Changing a minibinder against a bacterial universal stress protein

The target is a bacterial universal stress protein: MFKHILLPTDGTALSQSAIAKGIEFAKSIGARVTGLHVAPEFEPIAYDGLMPVDPITDEQFAEEVRARGMTYLAAIERAAQEAGVPCETVFTTGHHPFEVIIRTAQERGCDLIVMASHGRRGIASLLLGGETMRVLTHTKIPVLVFR

The starting binder is: HDEEEEEEEEEEDEDDEGDDGVFVVVKSENGPGGMVFVSLSNKNGDEVYVFFNIDDGDEEDKEKPDELIEFVKKFLRSLQ

Predicted complex (target, then binder):
């Protein structure tokens, strides 16, 4: 029985559309949802090239990234509230979103993950994208992709 | 018909019950299990892919995909 659905978002319209459908699905089966945004970690360019000259770049980067992530998560909360679906949200940083997705699903007891389609047709890996394929190959939690 | 219970992975023929489903079994690299996806749709063109891993002989894992597929089918019918 599926009771807790993870809804990762990368902030794109595609992921927001999948999330809206995932919330309606959760409502139809009486499940709750957790919205997740995985933000990139700051990476200075020092090991690839010249050092950045701005000493506060990492703080500015983190603040902008968090502000954008909170906007994405607020949209999920609003949609869930309008549907009457219990919802919580998680903001996390990481270099590899698929690892954070899997870890969050395990930590929160999610038994289903909703992923976005990238808008390409077909059932090949191009439709799913690299993150979706990495999730599928590293966890036993089922994945729904709404078209 | 007395289907052989362990041949379900190879007997994924076009046994659709008139529902809008397509079963595809993809053998996973590196293992006895595989990745299975099911494409489900309704007459309005709403489409959902269901992806799950089938691992070796865990019978509880085998029941879970069927339950999810039924939930998705009911959901798609409610949108029609």
């Amino acid at each position: 029985m599926f009771k807790h659905i993870l809804l990762p978002t990368d902030g794109t319209a595609l992921s927001q559309s999948a999330i809206a459908k995932g919330i309606e699905f959760a409502k139809s089966i009486g499940a709750r949802v957790t919205g997740l945004h995985v933000a990139p970690e700051f990476e200075p360019i020092a090991y690839d090239g010249l050092m950045p000259v701005d000493p506060i770049t990492d703080e500015q980067f983190a603040e902008e990234v968090r502000a954008r992530g909170m906007t994405y998560l607020a949209a999920i909360e609003r949609a869930a509230q309008e549907a009457g679906v219990p919802c919580e949200t998680v903001f996390t940083t990481g270099h590899h979103p698929f690892e954070v997705i899997i870890r969050t699903a395990q930590e929160r007891g999610c038994d289903l993950i909703v992923m976005a389609s990238h808008g390409r047709r077909g059932i090949a890996s191009l439709l799913l994208g690299g993150e979706t394929m990495r999730v599928l190959t590293h966890t036993k939690i089922p994945v729904l992709v709404f078209r | 018909h007395d289907e052989e219970e362990e041949e379900e992975e190879e007997e994924e023929d076009e046994d659709d019950e008139g529902d809008d489903g397509v079963f595809v079994v993809v053998k996973s690299e590196n293992g006895p299990g595989g990745m299975v996806f099911v494409s489900l749709s309704n007459k309005n063109g709403d489409e959902v892919y269901v992806f799950f891993n089938i691992d070796d002989g865990d019978e509880e894992d085998k029941e879970k995909p069927d339950e999810l597929i039924e939930f998705v089918k009911k959901f798609l019918r409610s949108l029609q």

Nothing here is measured in a laboratory; every structure and every effect on binding is a computational prediction.

1. How does F51->V/L68->M/F75->Y rate as a change to the binder's predicted binding? Harmful, most likely. On the binder's third strand, V51 keeps its backbone hydrogen bond to target V143 but no longer reaches L128 or V145. On the binder's helix, M68 loses target F25, P142 and L144, while Y75 adds S28. Thinner hydrophobic packing probably explains the decline, and the starting binder remains the parent sequence.

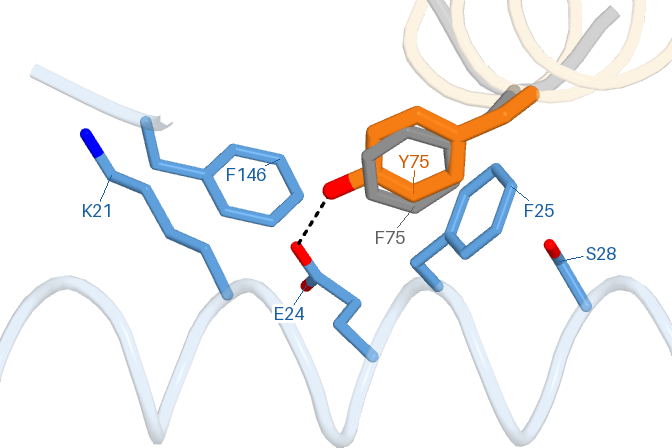
F75->Y near target E24, F25, S28 and F146, with the old side chain gray, the new one orange and target residues blue. Dashes in these pictures mark polar contacts in a single prediction; a bond that most other predictions lack is treated as absent in the text.

2. Is predicted binding lower or higher after F51->L/F52->L/F75->W? Higher. L51 holds target L128 and L136, trading side-chain contact with V145 for V143, and L52 still rests on P142. The larger W75 stays against target F25 and F146 and exchanges E24 for K21. Leucine may fit the strand better, or tryptophan may cover the hydrophobic surface better, but their effects cannot be separated. This variant becomes the parent sequence.

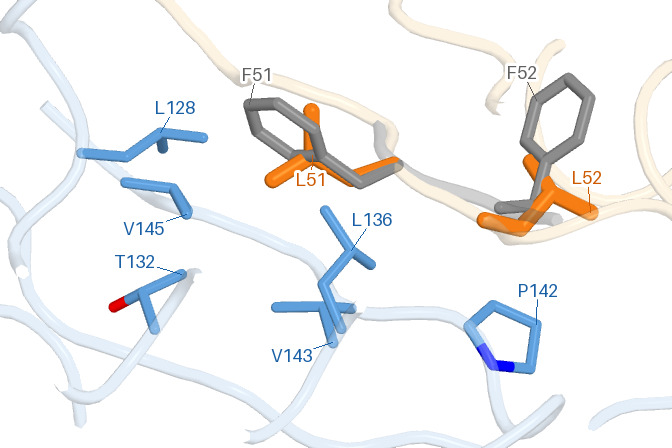
F51->L/F52->L beside target L128, L136, P142, V143 and V145.

3. Which way does E47->D/V48->T shift predicted affinity? Sharply downward, with no reliable bound structure. In the parent sequence, E47 pairs its backbone with target R147, and V48 lies against L144 and F146. Aspartate is shorter and less suited to a strand, while threonine brings a hydroxyl to a nonpolar patch. Either could unsettle this end of the strand, and neither is kept.

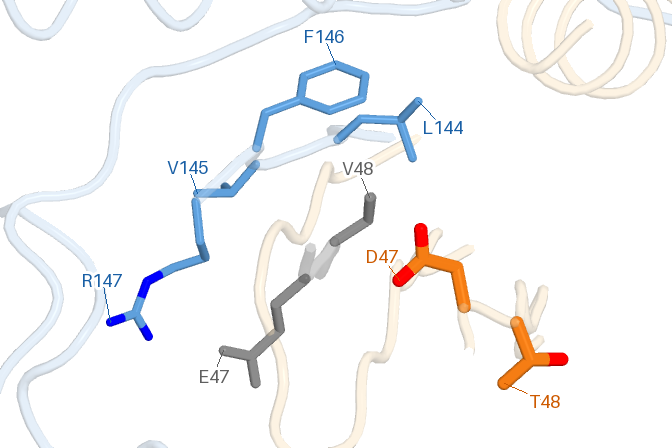
E47->D/V48->T laid onto the parent pose, near target L144, F146 and R147.

4. What should we expect of D2->E/E47->A/V50->F as a change to binding? Very harmful, most likely; the complex can no longer be modelled with confidence. Binder D2 has no stable contact to lose. Alanine removes most of the side chain that lay along target R147, and phenylalanine may be too bulky where V50 meets L144. The parent sequence stands.

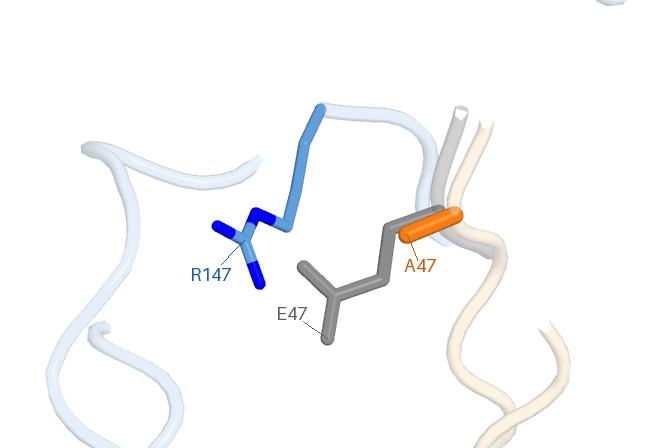
E47->A beside target R147.

5. Does computed binding fall or rise with E3->K/V26->R/E47->L? Neither; it is essentially the same. L47 keeps both the backbone bond and the packing with target R147, so a negative charge seems unnecessary here. Binder R26 gives up the contact valine made with target I123, and position 3 stays out of contact. The changes are not carried forward.

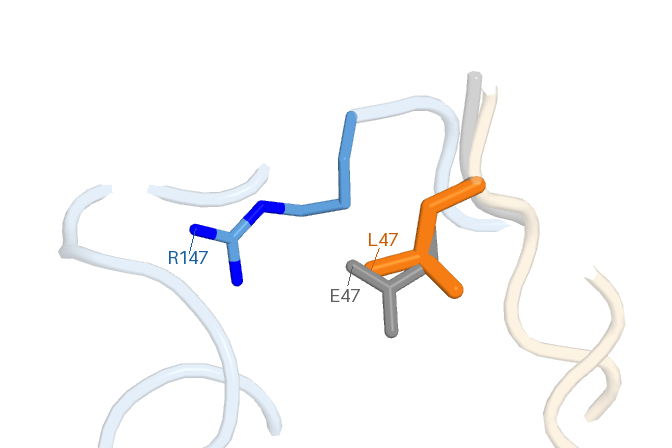
E47->L beside target R147.

6. In which direction does Y49->F/L68->P move affinity? Downward, by prediction. Without the hydroxyl, F49 loses the side-chain hydrogen bond to target R147, although its backbone still pairs with V145. P68 retains target F2 and P142 but releases L112 and L144. Proline also disrupts helices, making it the likelier culprit, though nothing isolates it. The parent sequence stays.

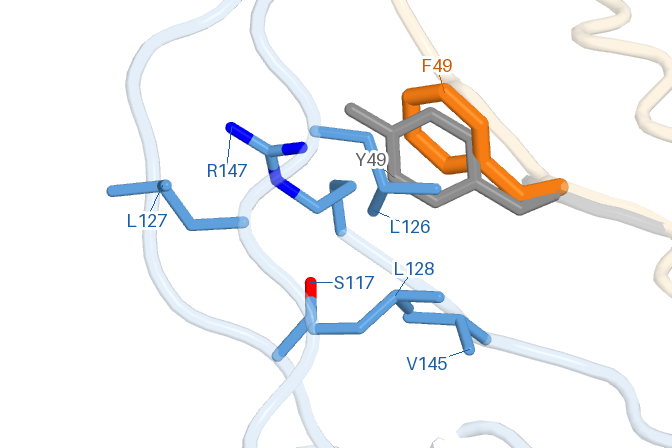
Y49->F among target L126, L128, V145 and R147.

7. How would you rate V50->N/D58->E for predicted binding? Severely harmful; no dependable binding pose emerges. Binder D58 is a loop residue without a steady partner, whereas V50 sits mid-strand against target L144. Asparagine is polar and a poorer strand former, so it plausibly weakens both packing and pairing. Both changes are dropped.

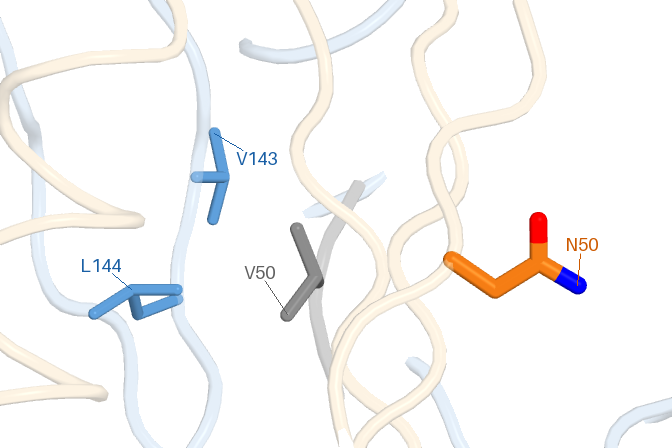
V50->N laid onto the parent pose, near target V143 and L144.

8. Is binding predicted to be weaker or stronger after Y49->Q/F71->V? About the same. Q49 gives up tyrosine's packing and its bond to target R147, but keeps the backbone pairing with V145 and finds a hydrogen bond to the backbone of S125. On the helix, V71 retains only target F25, losing F2 and I29. Neither aromatic ring appears essential, and the parent sequence is retained.

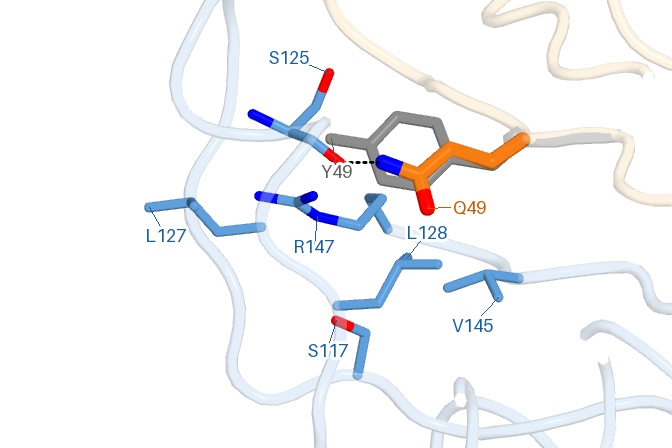
Y49->Q near target S125, L128, V145 and R147.

9. Where does F37->P/E47->K/L68->I take predicted affinity? Far downward, leaving no trustworthy complex. Proline removes a backbone hydrogen-bond donor from the binder's second strand, where F37 touched target A124. Lysine puts a positive charge beside target R147, and isoleucine alters the shape that fitted among F2, L112, P142 and L144. Any of these could be responsible, and none is adopted.

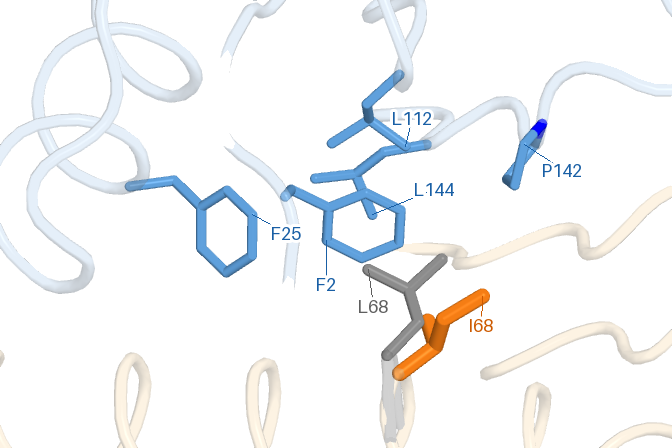
L68->I among target F2, F25, L112, P142 and L144.

10. How does I54->V/K64->H/F71->A rate as a change to computed binding? Neutral, most likely. A71 touches only target F25, H64 merely grazes F2, and V54 loses a faint contact with K140. New packing by binder F37 and N53 against target L136, and by L51 against V145, may compensate. Position 71 again tolerates a small side chain, but the parent sequence continues.

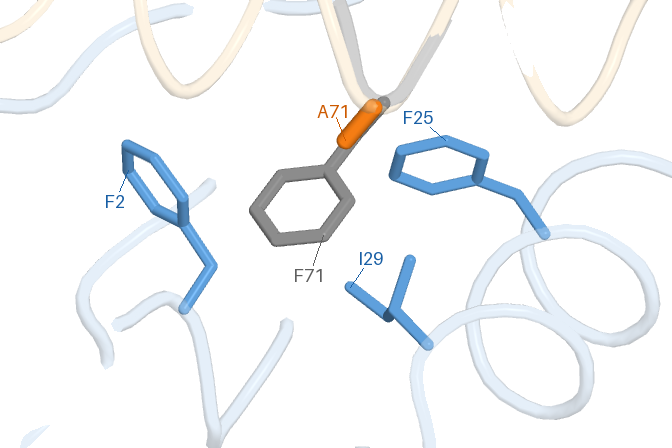
F71->A near target F2, F25 and I29.

11. Is predicted binding lower or higher with D2->E/V50->T/E67->M? Lower. Binder position 2 remains out of contact, and on the helix M67 touches target M1 where glutamate touched F2. T50 still meets target L144, so the contacts alone do not explain the drop. Threonine has valine's shape, but its hydroxyl may be unwelcome against leucine. The variant is set aside.

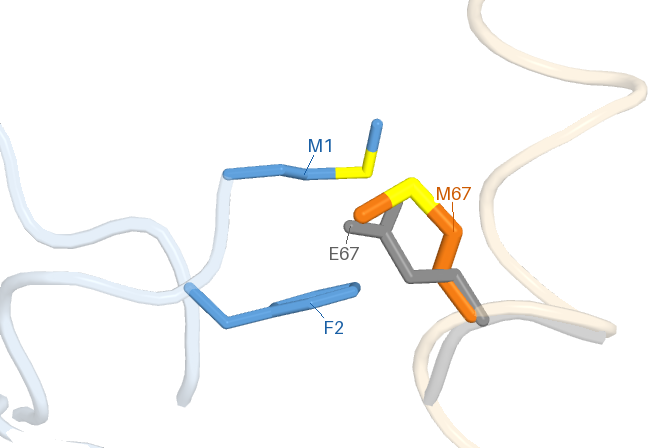
E67->M near target M1 and F2.

12. Which way is affinity expected to go after L68->M/F71->W? Down. M68 keeps all of leucine's partners, W71 exchanges target F2 for M1, and binder K64 also loses F2. These modest shifts leave the cause uncertain. Methionine's flexibility may cost something, or tryptophan may crowd the target's N-terminus. The parent sequence is unchanged.

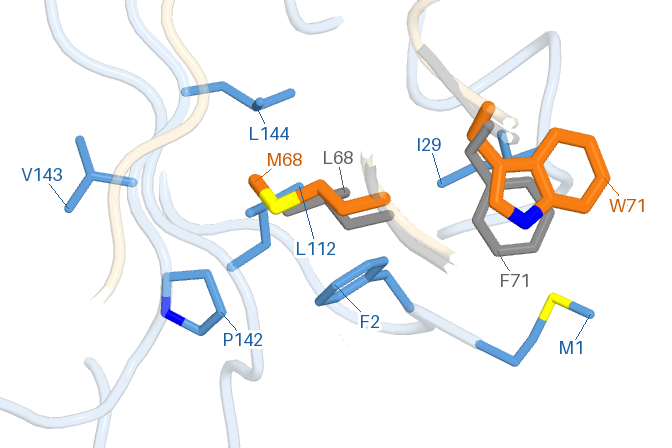
L68->M/F71->W near target M1, F2, I29, L112, P142 and L144.

13. What is your rating of M35->Q/Y49->N/L52->I for predicted binding? Neutral, most likely. Q35 still touches target L136, and I52 still touches P142. N49 loses packing against target L128 and V145 but preserves the backbone pairing and a hydrogen bond to R147. Binder V25, V26 and F37 also pick up contacts in the target loop around G122 and L126. A small polar residue seems adequate at 49, though these changes are not kept.

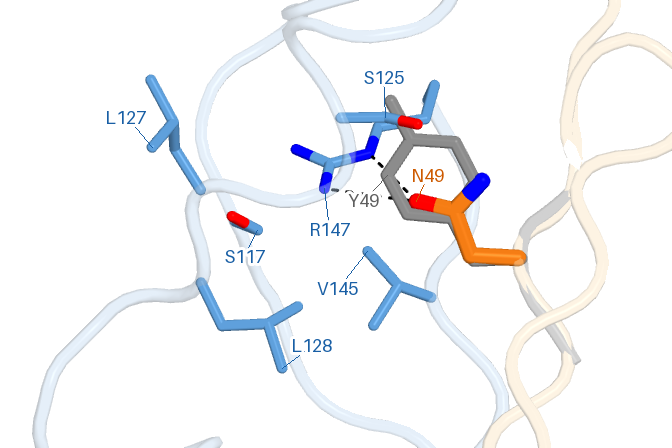
Y49->N near target L128, V145 and R147.

14. Does modelled binding weaken or strengthen with E47->Q/F71->E/W75->V? It weakens greatly, and no convincing pose remains. Glutamine is a mild substitution beside target R147. On the helix, however, E71 brings a charge to target F2, F25 and I29, while V75 removes the large ring covering F25 and F146. Losing that hydrophobic face is a plausible cause, and the parent sequence holds.

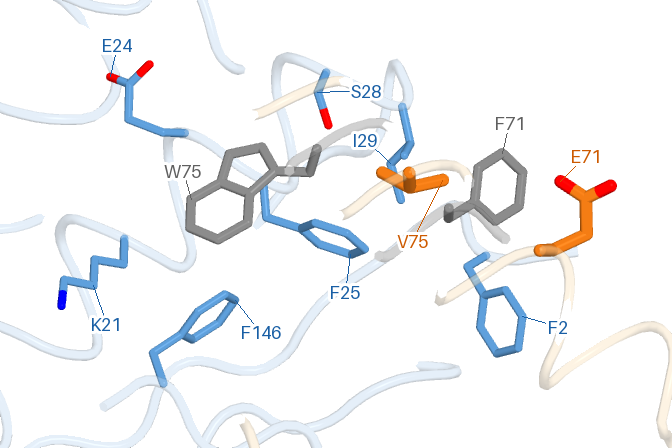
F71->E/W75->V laid onto the parent pose, near target F2, F25, I29 and F146.

15. In which direction does E3->I/V50->P push predicted affinity? Steeply downward; the binder cannot be placed reliably. Binder E3 has no lasting contact with the target. V50 both meets target L144 and lies between residues that pair with V143 and V145, so proline probably distorts the very strand that docks. Neither change survives.

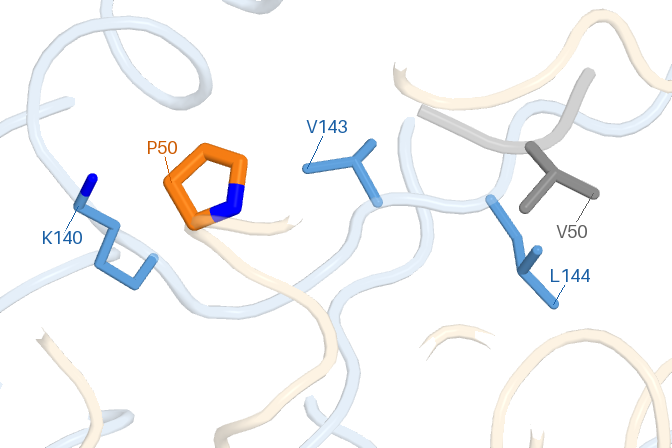
V50->P laid onto the parent pose, near target V143 and L144.

16. How does Y49->D/N53->R rate for predicted binding? Beneficial, most likely. D49 loses target L128 but keeps the backbone pairing with V145 and forms a salt bridge with R147. Where N53 lay against target K140, R53 hydrogen bonds to the backbone of L136 and T139, as asparagine did in the starting binder. Binder D61 also regains a salt bridge to K140. Since neutral amides at 49 accompanied no gain, the charge may matter, but R53 could equally contribute. This becomes the parent sequence.

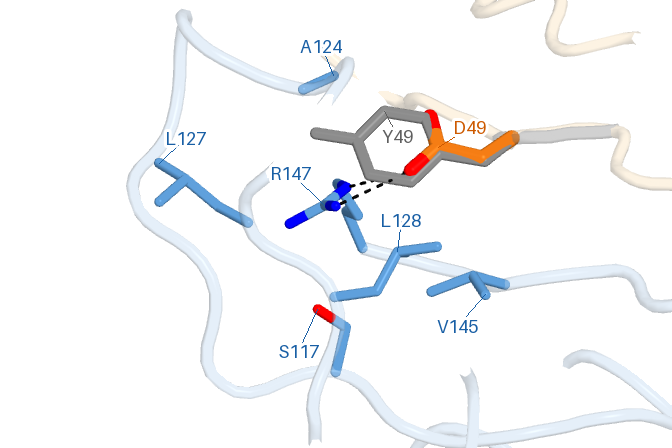
Y49->D near target L128, V145 and R147.

17. Is computed binding lower or higher after E17->D/G57->D? Neither, essentially. Both positions lie in binder loops and make no steady contact before or after. Binder K64 gains a contact with target M1, to no evident effect, and the parent sequence stays.

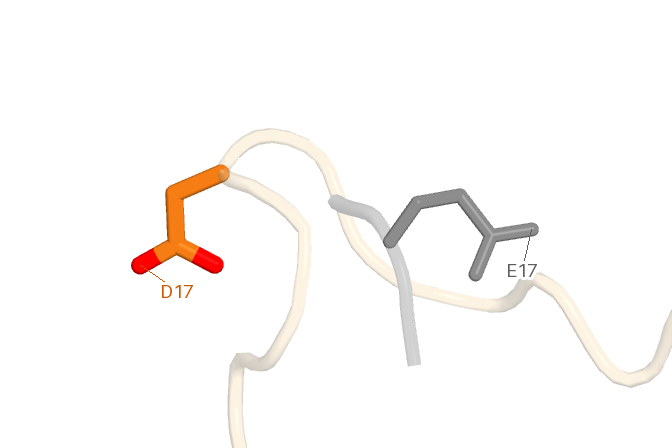
E17->D, with the old binder laid onto the new pose and no target residue near enough to draw.

18. Which way does V22->N/F23->R/N42->G shift predicted affinity? In neither direction, most likely. These residues on the binder's first and second strands do not engage the target in either form. Elsewhere, gains against target I123 and T137 may offset lost packing by binder V48 on L144 and D49 on V145. The changes are left behind.

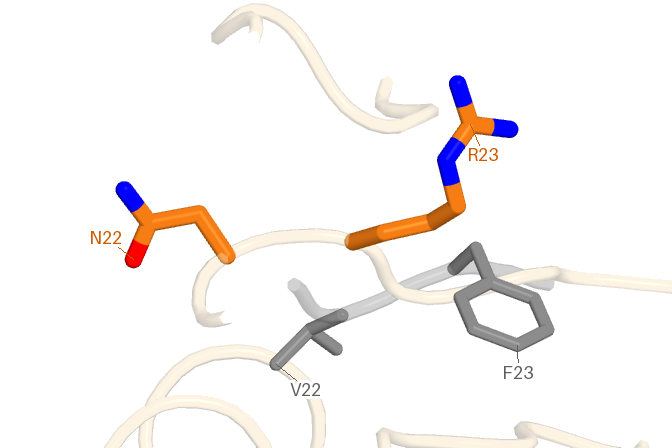
V22->N/F23->R, with the old binder laid onto the new pose and no target residue near enough to draw.

19. How would you judge V25->L/R53->I/D58->A as a change to predicted binding? Very harmful, with no credible bound arrangement. Binder V25 and D58 have no stable target contacts, though they might support the binder's fold. Isoleucine's side chain cannot make the hydrogen bonds R53 makes to the backbone of target L136 and T139, which is the most direct explanation available. The parent sequence is kept.

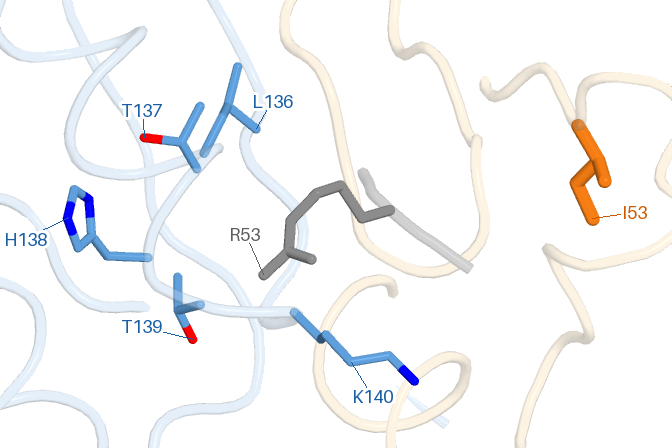
R53->I laid onto the parent pose, near target L136, T139 and K140.

The best design is variant 16, which carries F51->L/F52->L/F75->W and Y49->D/N53->R and is predicted to bind far better than the start: HDEEEEEEEEEEDEDDEGDDGVFVVVKSENGPGGMVFVSLSNKNGDEVDVLLRIDDGDEEDKEKPDELIEFVKKWLRSLQ

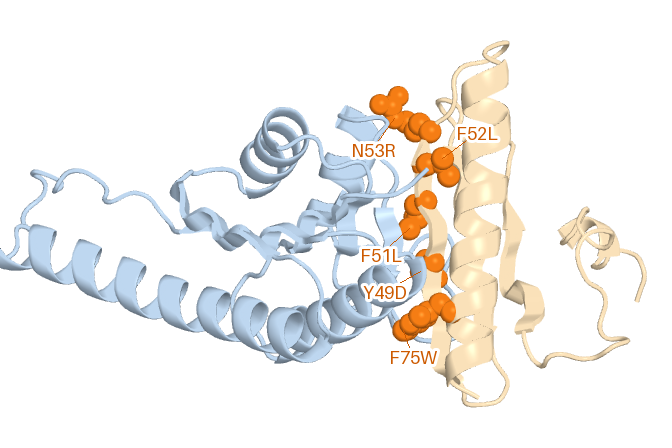
The final complex, with the target pale blue, the binder pale orange and side chains that differ from the start as orange spheres.

What does this target want from a binder? The predictions favor a strand, binder residues 47 to 53, paired by its backbone with target V143, V145 and R147. Along it they favor valines at 48 and 50 against target L144, leucine at 51 reaching L128 and L136, and an aliphatic residue at 52 on P142. Polar groups suit the margins: aspartate at 49 beside target R147, a hydrogen-bond donor at 53 for the backbone of L136 and T139, and acidic residues at 55 and 61 near K140. Position 47 accepts glutamate or leucine.

On the binder's helix, the predictions favor leucine at 68 among target F2, L112, P142 and L144, and tryptophan at 75 over F25 and F146, while 71 can be phenylalanine or something smaller and nonpolar. They argue against replacing V50 or L68, putting proline in the strands or helix, and bringing charge or hydroxyl groups to the hydrophobic patch around target F25 and L144. Because every variant combines changes, these preferences remain inferences.